The target is a Fur family transcriptional regulator from Bacteroidota.

Target sequence: MLLQFNLFFMEASEILRNHKLKKTSPRVAIIEALQSSPLPMGEDEISSMMGSHYDRTTFYRSALTLEEAGILHRIVIDKLLVKYALNEGRHNNAVRSNHAHFFCNHCQKLICLENIHPGPYRLPEGFQSQASEVIIKGLCSKCN

Starting minibinder sequence: NKRKRAKKDFKKVYKVFKKKAEKAGKIKNPKKRMAAFEKANFDANDEAAKVLKKYGSGADMYKAVMKKARRLIRKLIREAEQ

Backbone model:
């Protein structure tokens, strides 16, 4: 097994097979769109690469299946702004929620800050944390 | 003919990509080698997207050239691990 072979270069059909999923056109298209970008992508960016057969219901169902299988994850920036990213190997699923993301309000790029981690946070008595995400919003170096 | 010109331009994108990818495969440090493969891949995507925009068509050729690019990277990774 090639331990350093990441999801960016694997055949989409092989990724699906390794995660026990049937190969479907929307699943392949979403994976291939994400493989084309170093940055997380929004629905419109992905759909523009999926071609003339775009269907929002099919996109959301396919993305949900891929997320549940551990192939991708969602980063919710606010109500109407969601980005999708490939999980880069099995170890990244366990650690991915532990790094900060930076969102540029001007260019709308989402940058993973892999060396910046949220928390741990001191919570009030009786509060139990199940997950945390940190999104830092502002202007990136190119837009500032 | 637009389609013939687009095909020629996509072949040029792959040709440039291939040189970058083969150079990346010769890097000894695995981490630096992987970063170079990633840069070659994303550079190729940017150039292929410009070809698609220039002719307003050729989505099939765009997808094919990028699939071919990823296939070469996988081959070169396997060779570097031997």
């Amino acid at each position: 097994m090639l331990l350093q072979f990441n999801l960016f270069f694997m055949e989409a059909s092989e990724i699906l097979r390794n995660h026990k999923l049937k190969k479907t056109s929307p699943r392949v298209a979403i994976i291939e769109a994400l493989q084309s970008s170093p940055l997380p992508m929004g629905e419109d960016e992905i759909s523009s690469m999926m071609g003339s057969h775009y269907d929002r219901t099919t996109f959301y169902r396919s993305a949900l299946t891929l997320e549940e299988a551990g192939i991708l994850h969602r980063i919710v920036i606010d109500k109407l702004l969601v980005k999708y990213a490939l999980n880069e190997g099995r170890h990244n699923n366990a650690v991915r929620s532990n790094h900060a993301h930076f969102f540029c309000n001007h260019c709308q790029k989402l940058i993973c800050l892999e060396n910046i981690h949220p928390g741990p946070y001191r919570l009030p008595e009786g509060f139990q944390s199940q997950a945390s995400e940190v999104i830092i919003k502002g202007l990136c170096s190119k837009c500032n | 003919n637009k389609r013939k010109r687009a095909k020629k331009d996509f072949k040029k994108v792959y040709k440039v990509f291939k040189k970058k990818a083969e150079k990346a495969g010769k890097i000894k440090n695995p981490k630096k080698r992987m970063a170079a493969f990633e840069k070659a891949n994303f550079d190729a995507n940017d150039e292929a997207a410009k070809v698609l925009k220039k002719y307003g068509s050729g989505a099939d050729m765009y997808k094919a050239v990028m699939k071919k690019a990823r296939r070469l990277i996988r081959k070169l990774i396997r060779e570097a691990e031997q």

Every structure and binding outcome described here is a computer prediction, not a measurement.

## Variant 1: I77→L

I77, on the binder's third helix, rests against the target's F9. For I77→L, predicted binding to the target is about steady. Leucine lies against the same ring, which suggests that either hydrophobic shape will serve here. The starting design remains the current lead.

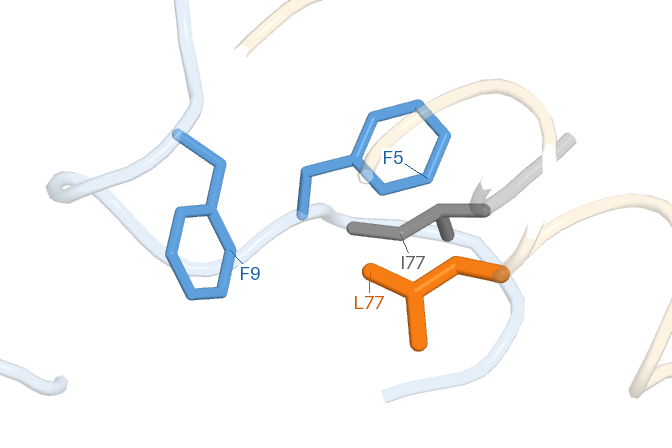
I77→L beside target F5 and F9, with the old side chain in gray, the new one in orange and target residues in blue. The close-ups each come from a single predicted structure, whose polar contacts are dashed; the text goes by what most predictions agree on, which may be fewer bonds.

## Variant 2: E22→K + K63→R

E22, on the binder's first helix, has no lasting contact with the target, while K63, on the third, grazes target M49 and M50. The binder with E22→K + K63→R is predicted to outbind the current lead.

K22 stays out of the interface, but R63 settles against target M50 and hydrogen-bonds to its backbone. Hydrogen bonds also appear from binder N41 to the backbone of target Q35 and from binder R70 to target S36. Arginine's reach and broad hydrogen-bonding tip may help, though neither change is tested alone. Both carry forward.

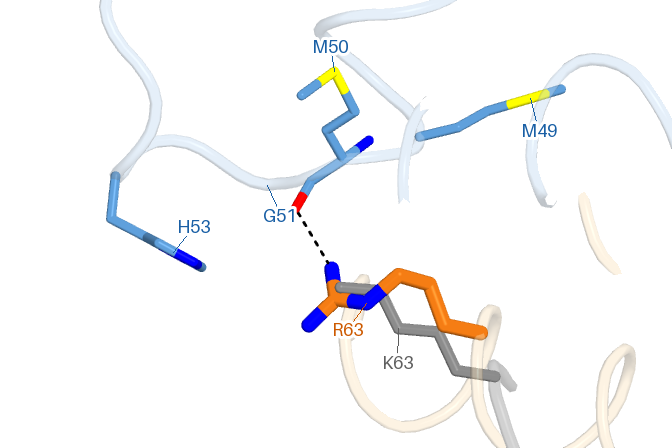
K63→R with target M49, M50, G51 and H53.

## Variant 3: K67→I + R70→E

On the third helix, K67 brushes target E11 and E32. R70 lies against target F9, E32 and Q35 and hydrogen-bonds to Q35 and S36. All told, the K67→I + R70→E variant is predicted to bind far more weakly, and it is dropped.

It cannot be placed reliably on the target, so its contacts are unknown. Removing two positive charges and adding a negative one near target glutamates probably spoils the charge match, although the effects of the two changes cannot be separated.

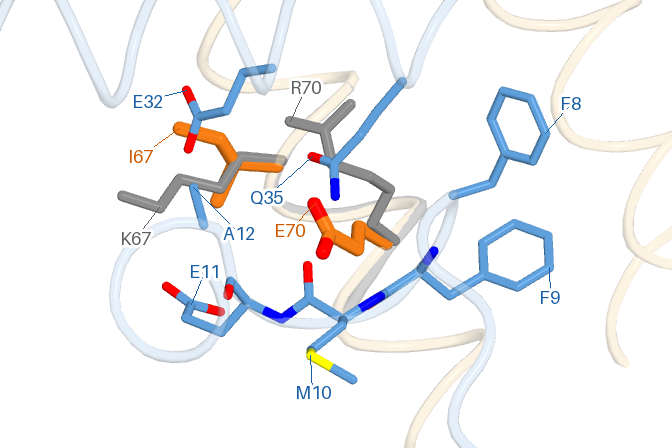
K67→I + R70→E laid onto the current lead's pose, with target residues including F9, E11, E32 and Q35.

## Variant 4: N45→Q

N45, on the binder's second helix, sits against target S36 and hydrogen-bonds to its backbone. The N45→Q change sharply decreases the binder's predicted affinity and is not kept.

No dependable bound arrangement emerges. Glutamine offers the same amide on a side chain one carbon longer, so a likely explanation is that this spot has no room for extra length.

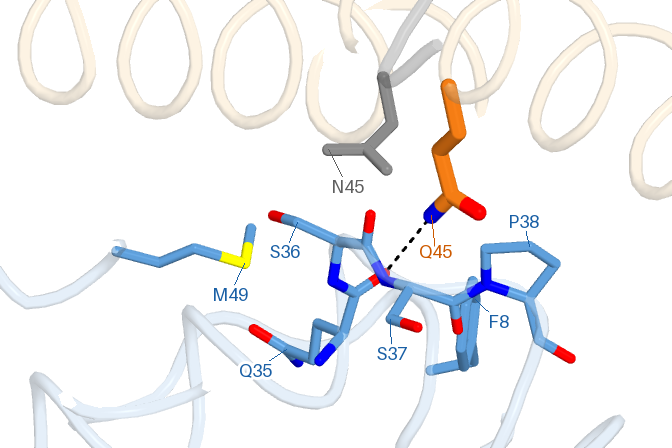
N45→Q with target F8, Q35 to P38, and M49.

## Variant 5: A59→L

A59, on the third helix, only just reaches target G51. For A59→L, predicted binding is higher, and this variant becomes the current lead.

Leucine skims target S48, M49, M50 and G51. A little more hydrophobic surface near the methionines may help in this setting, but such light contacts do not fully explain the gain.

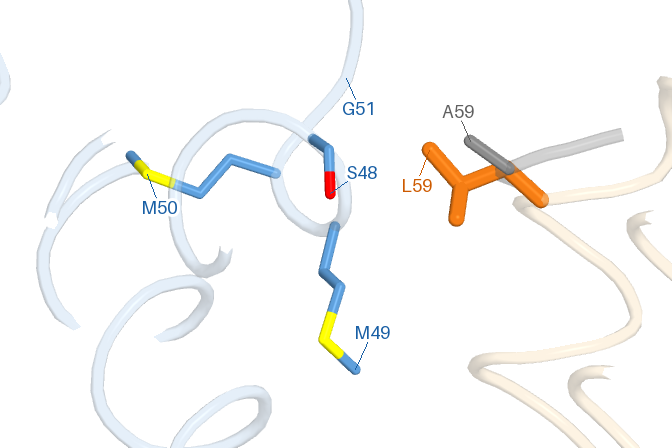
A59→L alongside target S48, M49, M50 and G51.

## Variant 6: R33→A + R63→K

R33, on the second helix, makes no consistent target contact, and in the current lead R63 touches target M49 and M50 only lightly. The binder with R33→A + R63→K underperforms the current lead in the prediction, so both arginines stay.

A33 is also out of contact. K63 hydrogen-bonds to the backbone of target M49 and M50, while binder N41 loses its bond to target Q35. That loss may matter, but either change could be responsible. New hydrogen bonds at one position do not guarantee a better interface overall.

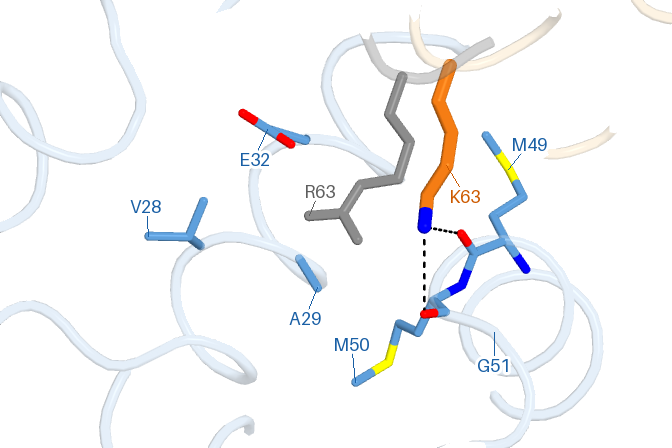
R63→K with target V28, A29, E32 and M49 to G51.

## Variant 7: K67→H + R74→W

Binder K67 now forms salt bridges with target E11 and E32. R74, further along the third helix, contacts target F5, F9 and E11, with a hydrogen bond to the F9 backbone and a salt bridge to E11. Overall, the K67→H + R74→W variant is expected to bind much more weakly and is set aside.

H67 scarcely reaches the two glutamates. W74 lies against target L3, F9 and M10 without arginine's polar bonds, and binder R71 comes to rest on target E11. The new packing probably cannot make up for the salt bridges lost at the two positions.

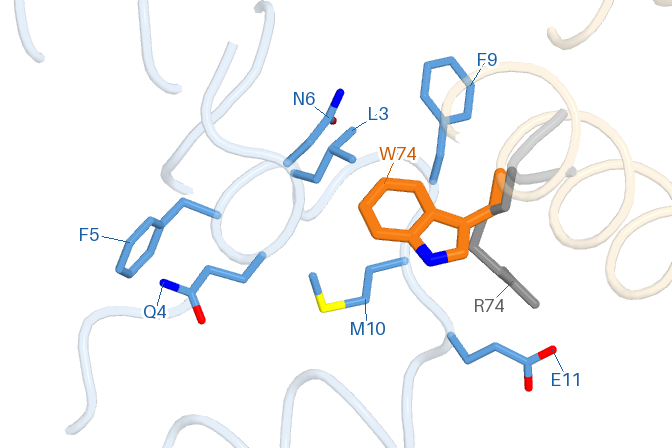
R74→W among target L3 to N6 and F9 to E11.

## Variant 8: Y62→F

Y62, on the third helix, leans on target M49, and this change removes only its hydroxyl group. Within this binder, Y62→F greatly decreases computed affinity, so the current lead stands.

F62 still meets M49, but binder N41 loses its hydrogen bond to the target Q35 backbone. The local contacts do not explain so large a drop. The binder may sit differently with this particular set of neighboring side chains.

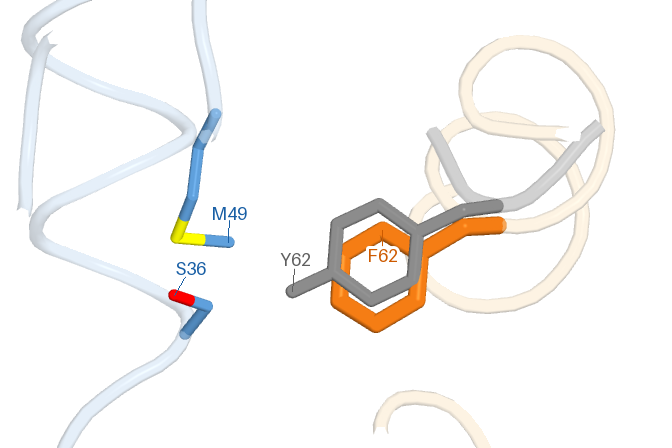
Y62→F next to target S36 and M49.

## Variant 9: N41→T + L59→W

N41, on the second helix, touches target F9 and hydrogen-bonds to the Q35 backbone, while binder L59 skims target S48 to G51. For N41→T + L59→W, predicted binding is far lower, and neither change is kept.

The binder's position on the target becomes uncertain. Threonine may be too short to make asparagine's bond, and tryptophan may be too bulky for position 59, but this pairing cannot distinguish the two explanations.

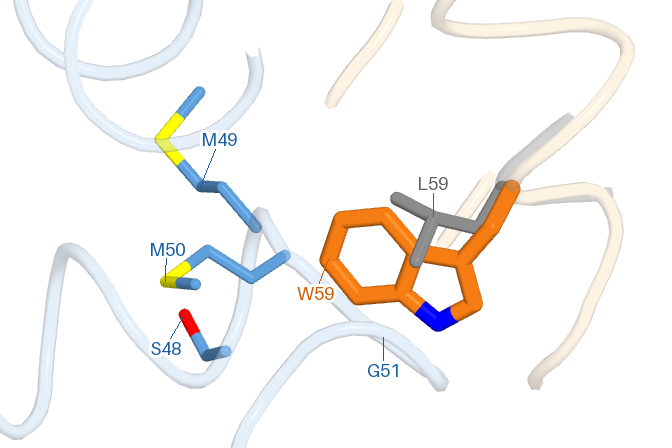
L59→W beside target S48 to G51.

## Variant 10: N29→D

N29 lies in a binder loop and has no persistent contact with the target. The binder with N29→D roughly matches the current lead in predicted binding. Aspartate does not engage the target either, which probably explains why the added negative charge matters so little. The current lead keeps N29.

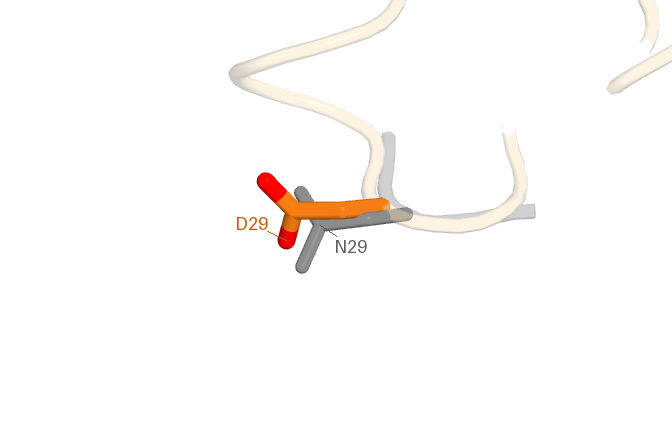
N29→D, with no target residue near enough to be drawn.

## Variant 11: F37→I + E81→D

F37, on the second helix, presses against target F9, and E81, at the end of the third, touches target L3. Taken as a whole, the F37→I + E81→D variant is predicted to bind far more weakly and is discarded.

Neither new residue holds a target contact. The hydrogen bonds from binder E38 to target N6 and from binder N41 to target Q35 also disappear. Both replacements are shorter, so lost reach at either position may loosen the surrounding interface.

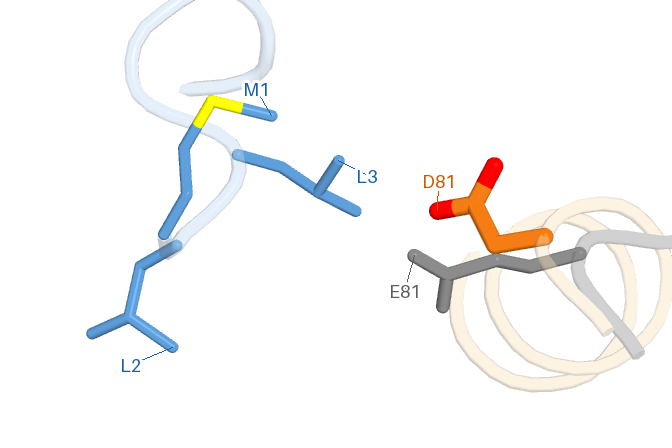
E81→D near target M1, L2 and L3.

## Variant 12: F42→N

From the second helix, F42 spans target F8, S36, S37 and P38. The F42→N change steeply decreases the binder's modelled affinity, so F42 stays.

The prediction finds no convincing way to seat this variant. The phenyl ring contacts two separate stretches of the target chain at once, and a small polar amide probably cannot cover that surface.

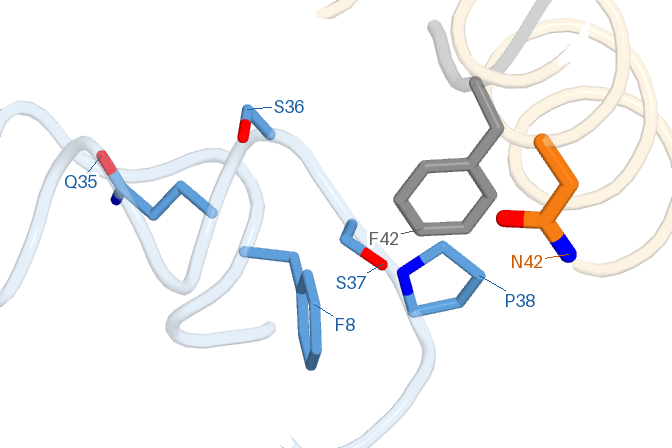
F42→N with target F8 and Q35 to P38.

## Variant 13: I73→T

I73, on the third helix, is another of the side chains around target F9. For I73→T, predicted binding is lower, and the change is not adopted.

T73 still touches F9, but the bond from binder N41 to target Q35 is lost. Threonine keeps isoleucine's branching while being smaller and more polar, so it likely makes a poorer partner for an aromatic ring.

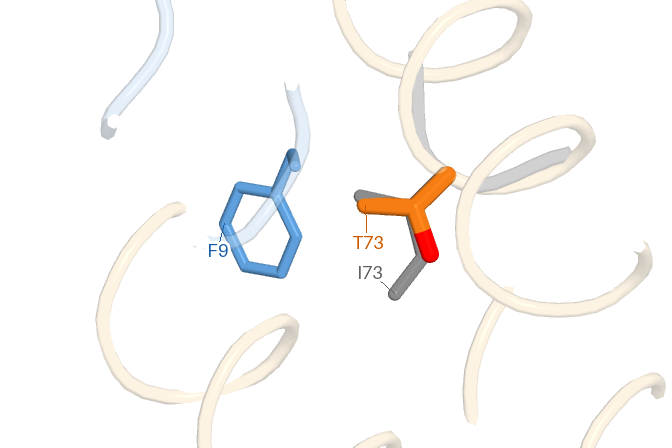
I73→T beside target F9.

## Variant 14: F42→L + E81→W

Binder F42 covers target F8 and S36 to P38, and binder E81 rests on target L3. The binder with F42→L + E81→W is predicted to fall far short of the current lead, which stays in place.

There is no trustworthy complex from which to read new contacts. Together with F42→N, the result hints that position 42 needs a broad ring and that hydrophobicity alone is insufficient. However, W81 could also contribute to the drop.

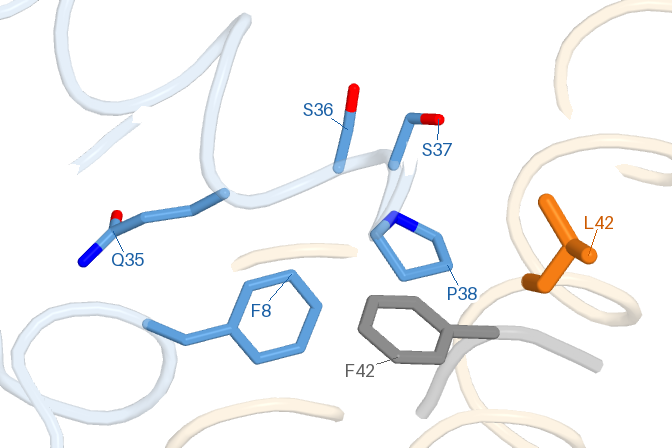
F42→L with target F8 and Q35 to P38.

## Variant 15: N41→Y

Binder N41 lies against target F9 while hydrogen-bonding to the backbone of target Q35. All told, the N41→Y variant binds much more weakly in the prediction and is not carried forward.

Tyrosine preserves both of those interactions, but binder R74 loses its hydrogen bond to target F9 and its packing and salt bridge with E11, pairing with target E14 instead. The larger ring seems to fit only at the expense of another part of the interface.

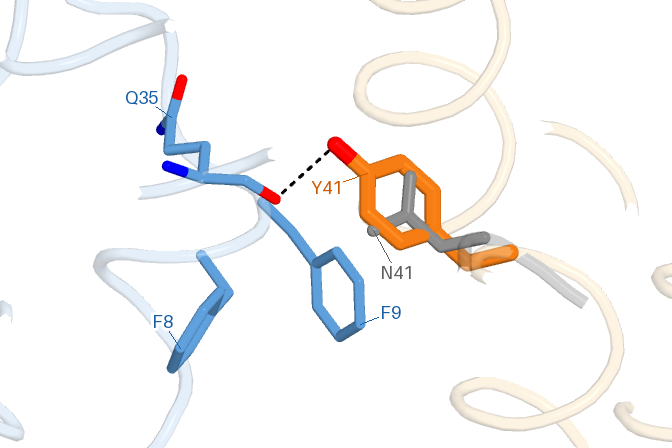
N41→Y among target F8, F9 and Q35.

## Variant 16: N45→G

This change removes the side chain of binder N45, which touches target S36 and hydrogen-bonds to its backbone. Within the binder, N45→G increases predicted affinity, and the variant becomes the current lead.

G45 makes only glancing contact with S36, and the hydrogen bond is gone. Since the longer glutamine fares much worse, space appears to matter more here than that bond. Glycine usually destabilizes a helix, but it may let this one sit more comfortably against the target.

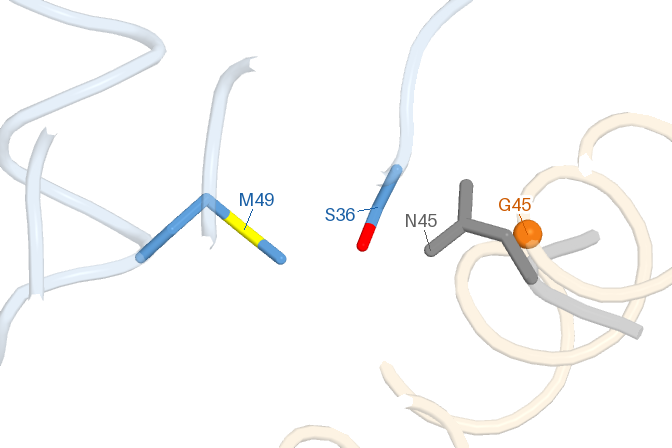
N45→G near target S36 and M49.

## Variant 17: E38→Q

E38, on the second helix, hydrogen-bonds to target N6 and lies against F9. For E38→Q, computed binding is essentially unchanged. Q38 keeps the F9 contact without the bond to N6, suggesting that neither that bond nor the negative charge contributes much. The current lead retains E38.

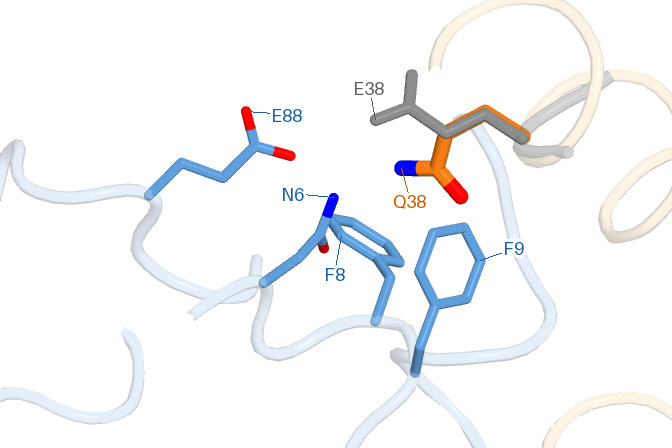
E38→Q with target N6, F8, F9 and E88.

## Variant 18: L59→A + Y62→F

In the current lead, L59 and Y62 both reach from the third helix to target M49. The binder with L59→A + Y62→F is predicted to outbind the current lead, and both changes are kept.

A59 still contacts M49, and F62 touches target S36 as well as M49. Binder R63 gains contact with target A29, while binder R70 gives up its hydrogen bond to S36.

Earlier, the predictions favor leucine at 59 and strongly disfavor phenylalanine at 62, but both comparisons have N45 in place. With the smaller G45 and A59 nearby, the ring may have room to settle differently. The gain belongs to the pair in this setting and cannot be assigned to either change.

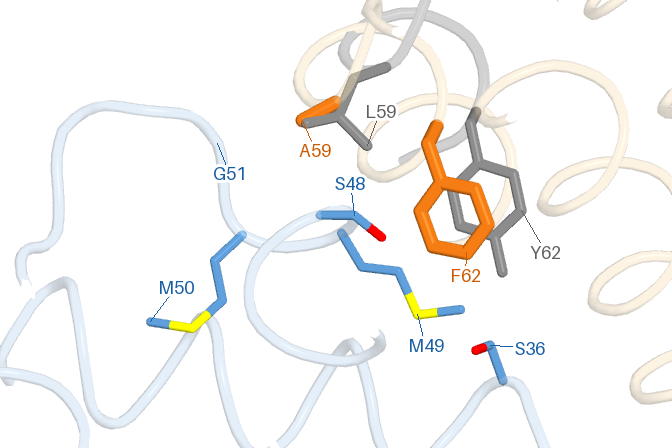
L59→A + Y62→F with target S36 and S48 to G51.

## The final design

Variant 18 is the best design overall, with a confidently modelled interface and far better predicted binding than the start. It carries E22→K + N45→G + Y62→F + K63→R, with position 59 back at alanine.

Final sequence: NKRKRAKKDFKKVYKVFKKKAKKAGKIKNPKKRMAAFEKANFDAGDEAAKVLKKYGSGADMFRAVMKKARRLIRKLIREAEQ

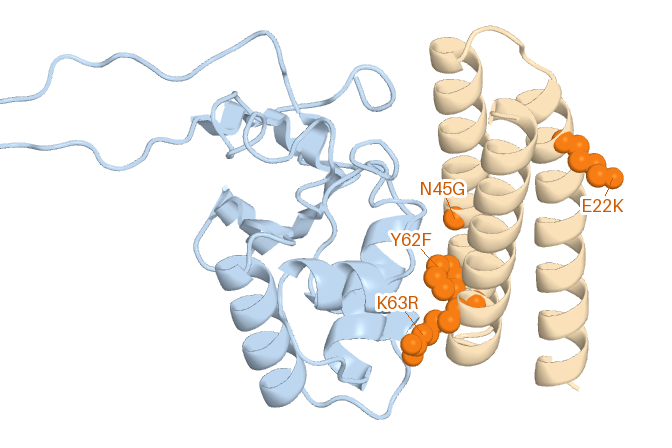
The final complex, with the target in pale blue, the binder in pale orange and side chains that differ from the start as orange spheres.

## What this target wants from a binder

The predictions favor a binder that surrounds target F9 from two helices, using M34, F37, E38, N41, R70, I73, R74 and I77. Hydrophobic side chains suit 37, 73 and 77, with leucine tolerated at 77, as is glutamine at 38. Asparagine is preferred at 41, where it bonds to the target Q35 backbone, and phenylalanine at 42, where it covers target F8 and S36 to P38.

They also favor positive charge along the third helix. In the final model, binder R63 and K67 pair with target E32, R74 pairs with target E11, and R70 hydrogen-bonds to target Q35. Near target S36 and M49, the best combination is small residues at 45 and 59 with phenylalanine at 62, supported by binder L52 and M66. Positions 45, 59 and 62 are best judged together, since their preferences appear linked.

The predictions argue against extra bulk at 41 or 45, polar replacements at 42 or 73, and combinations that strip the positive charges or the rings of F37 and F42.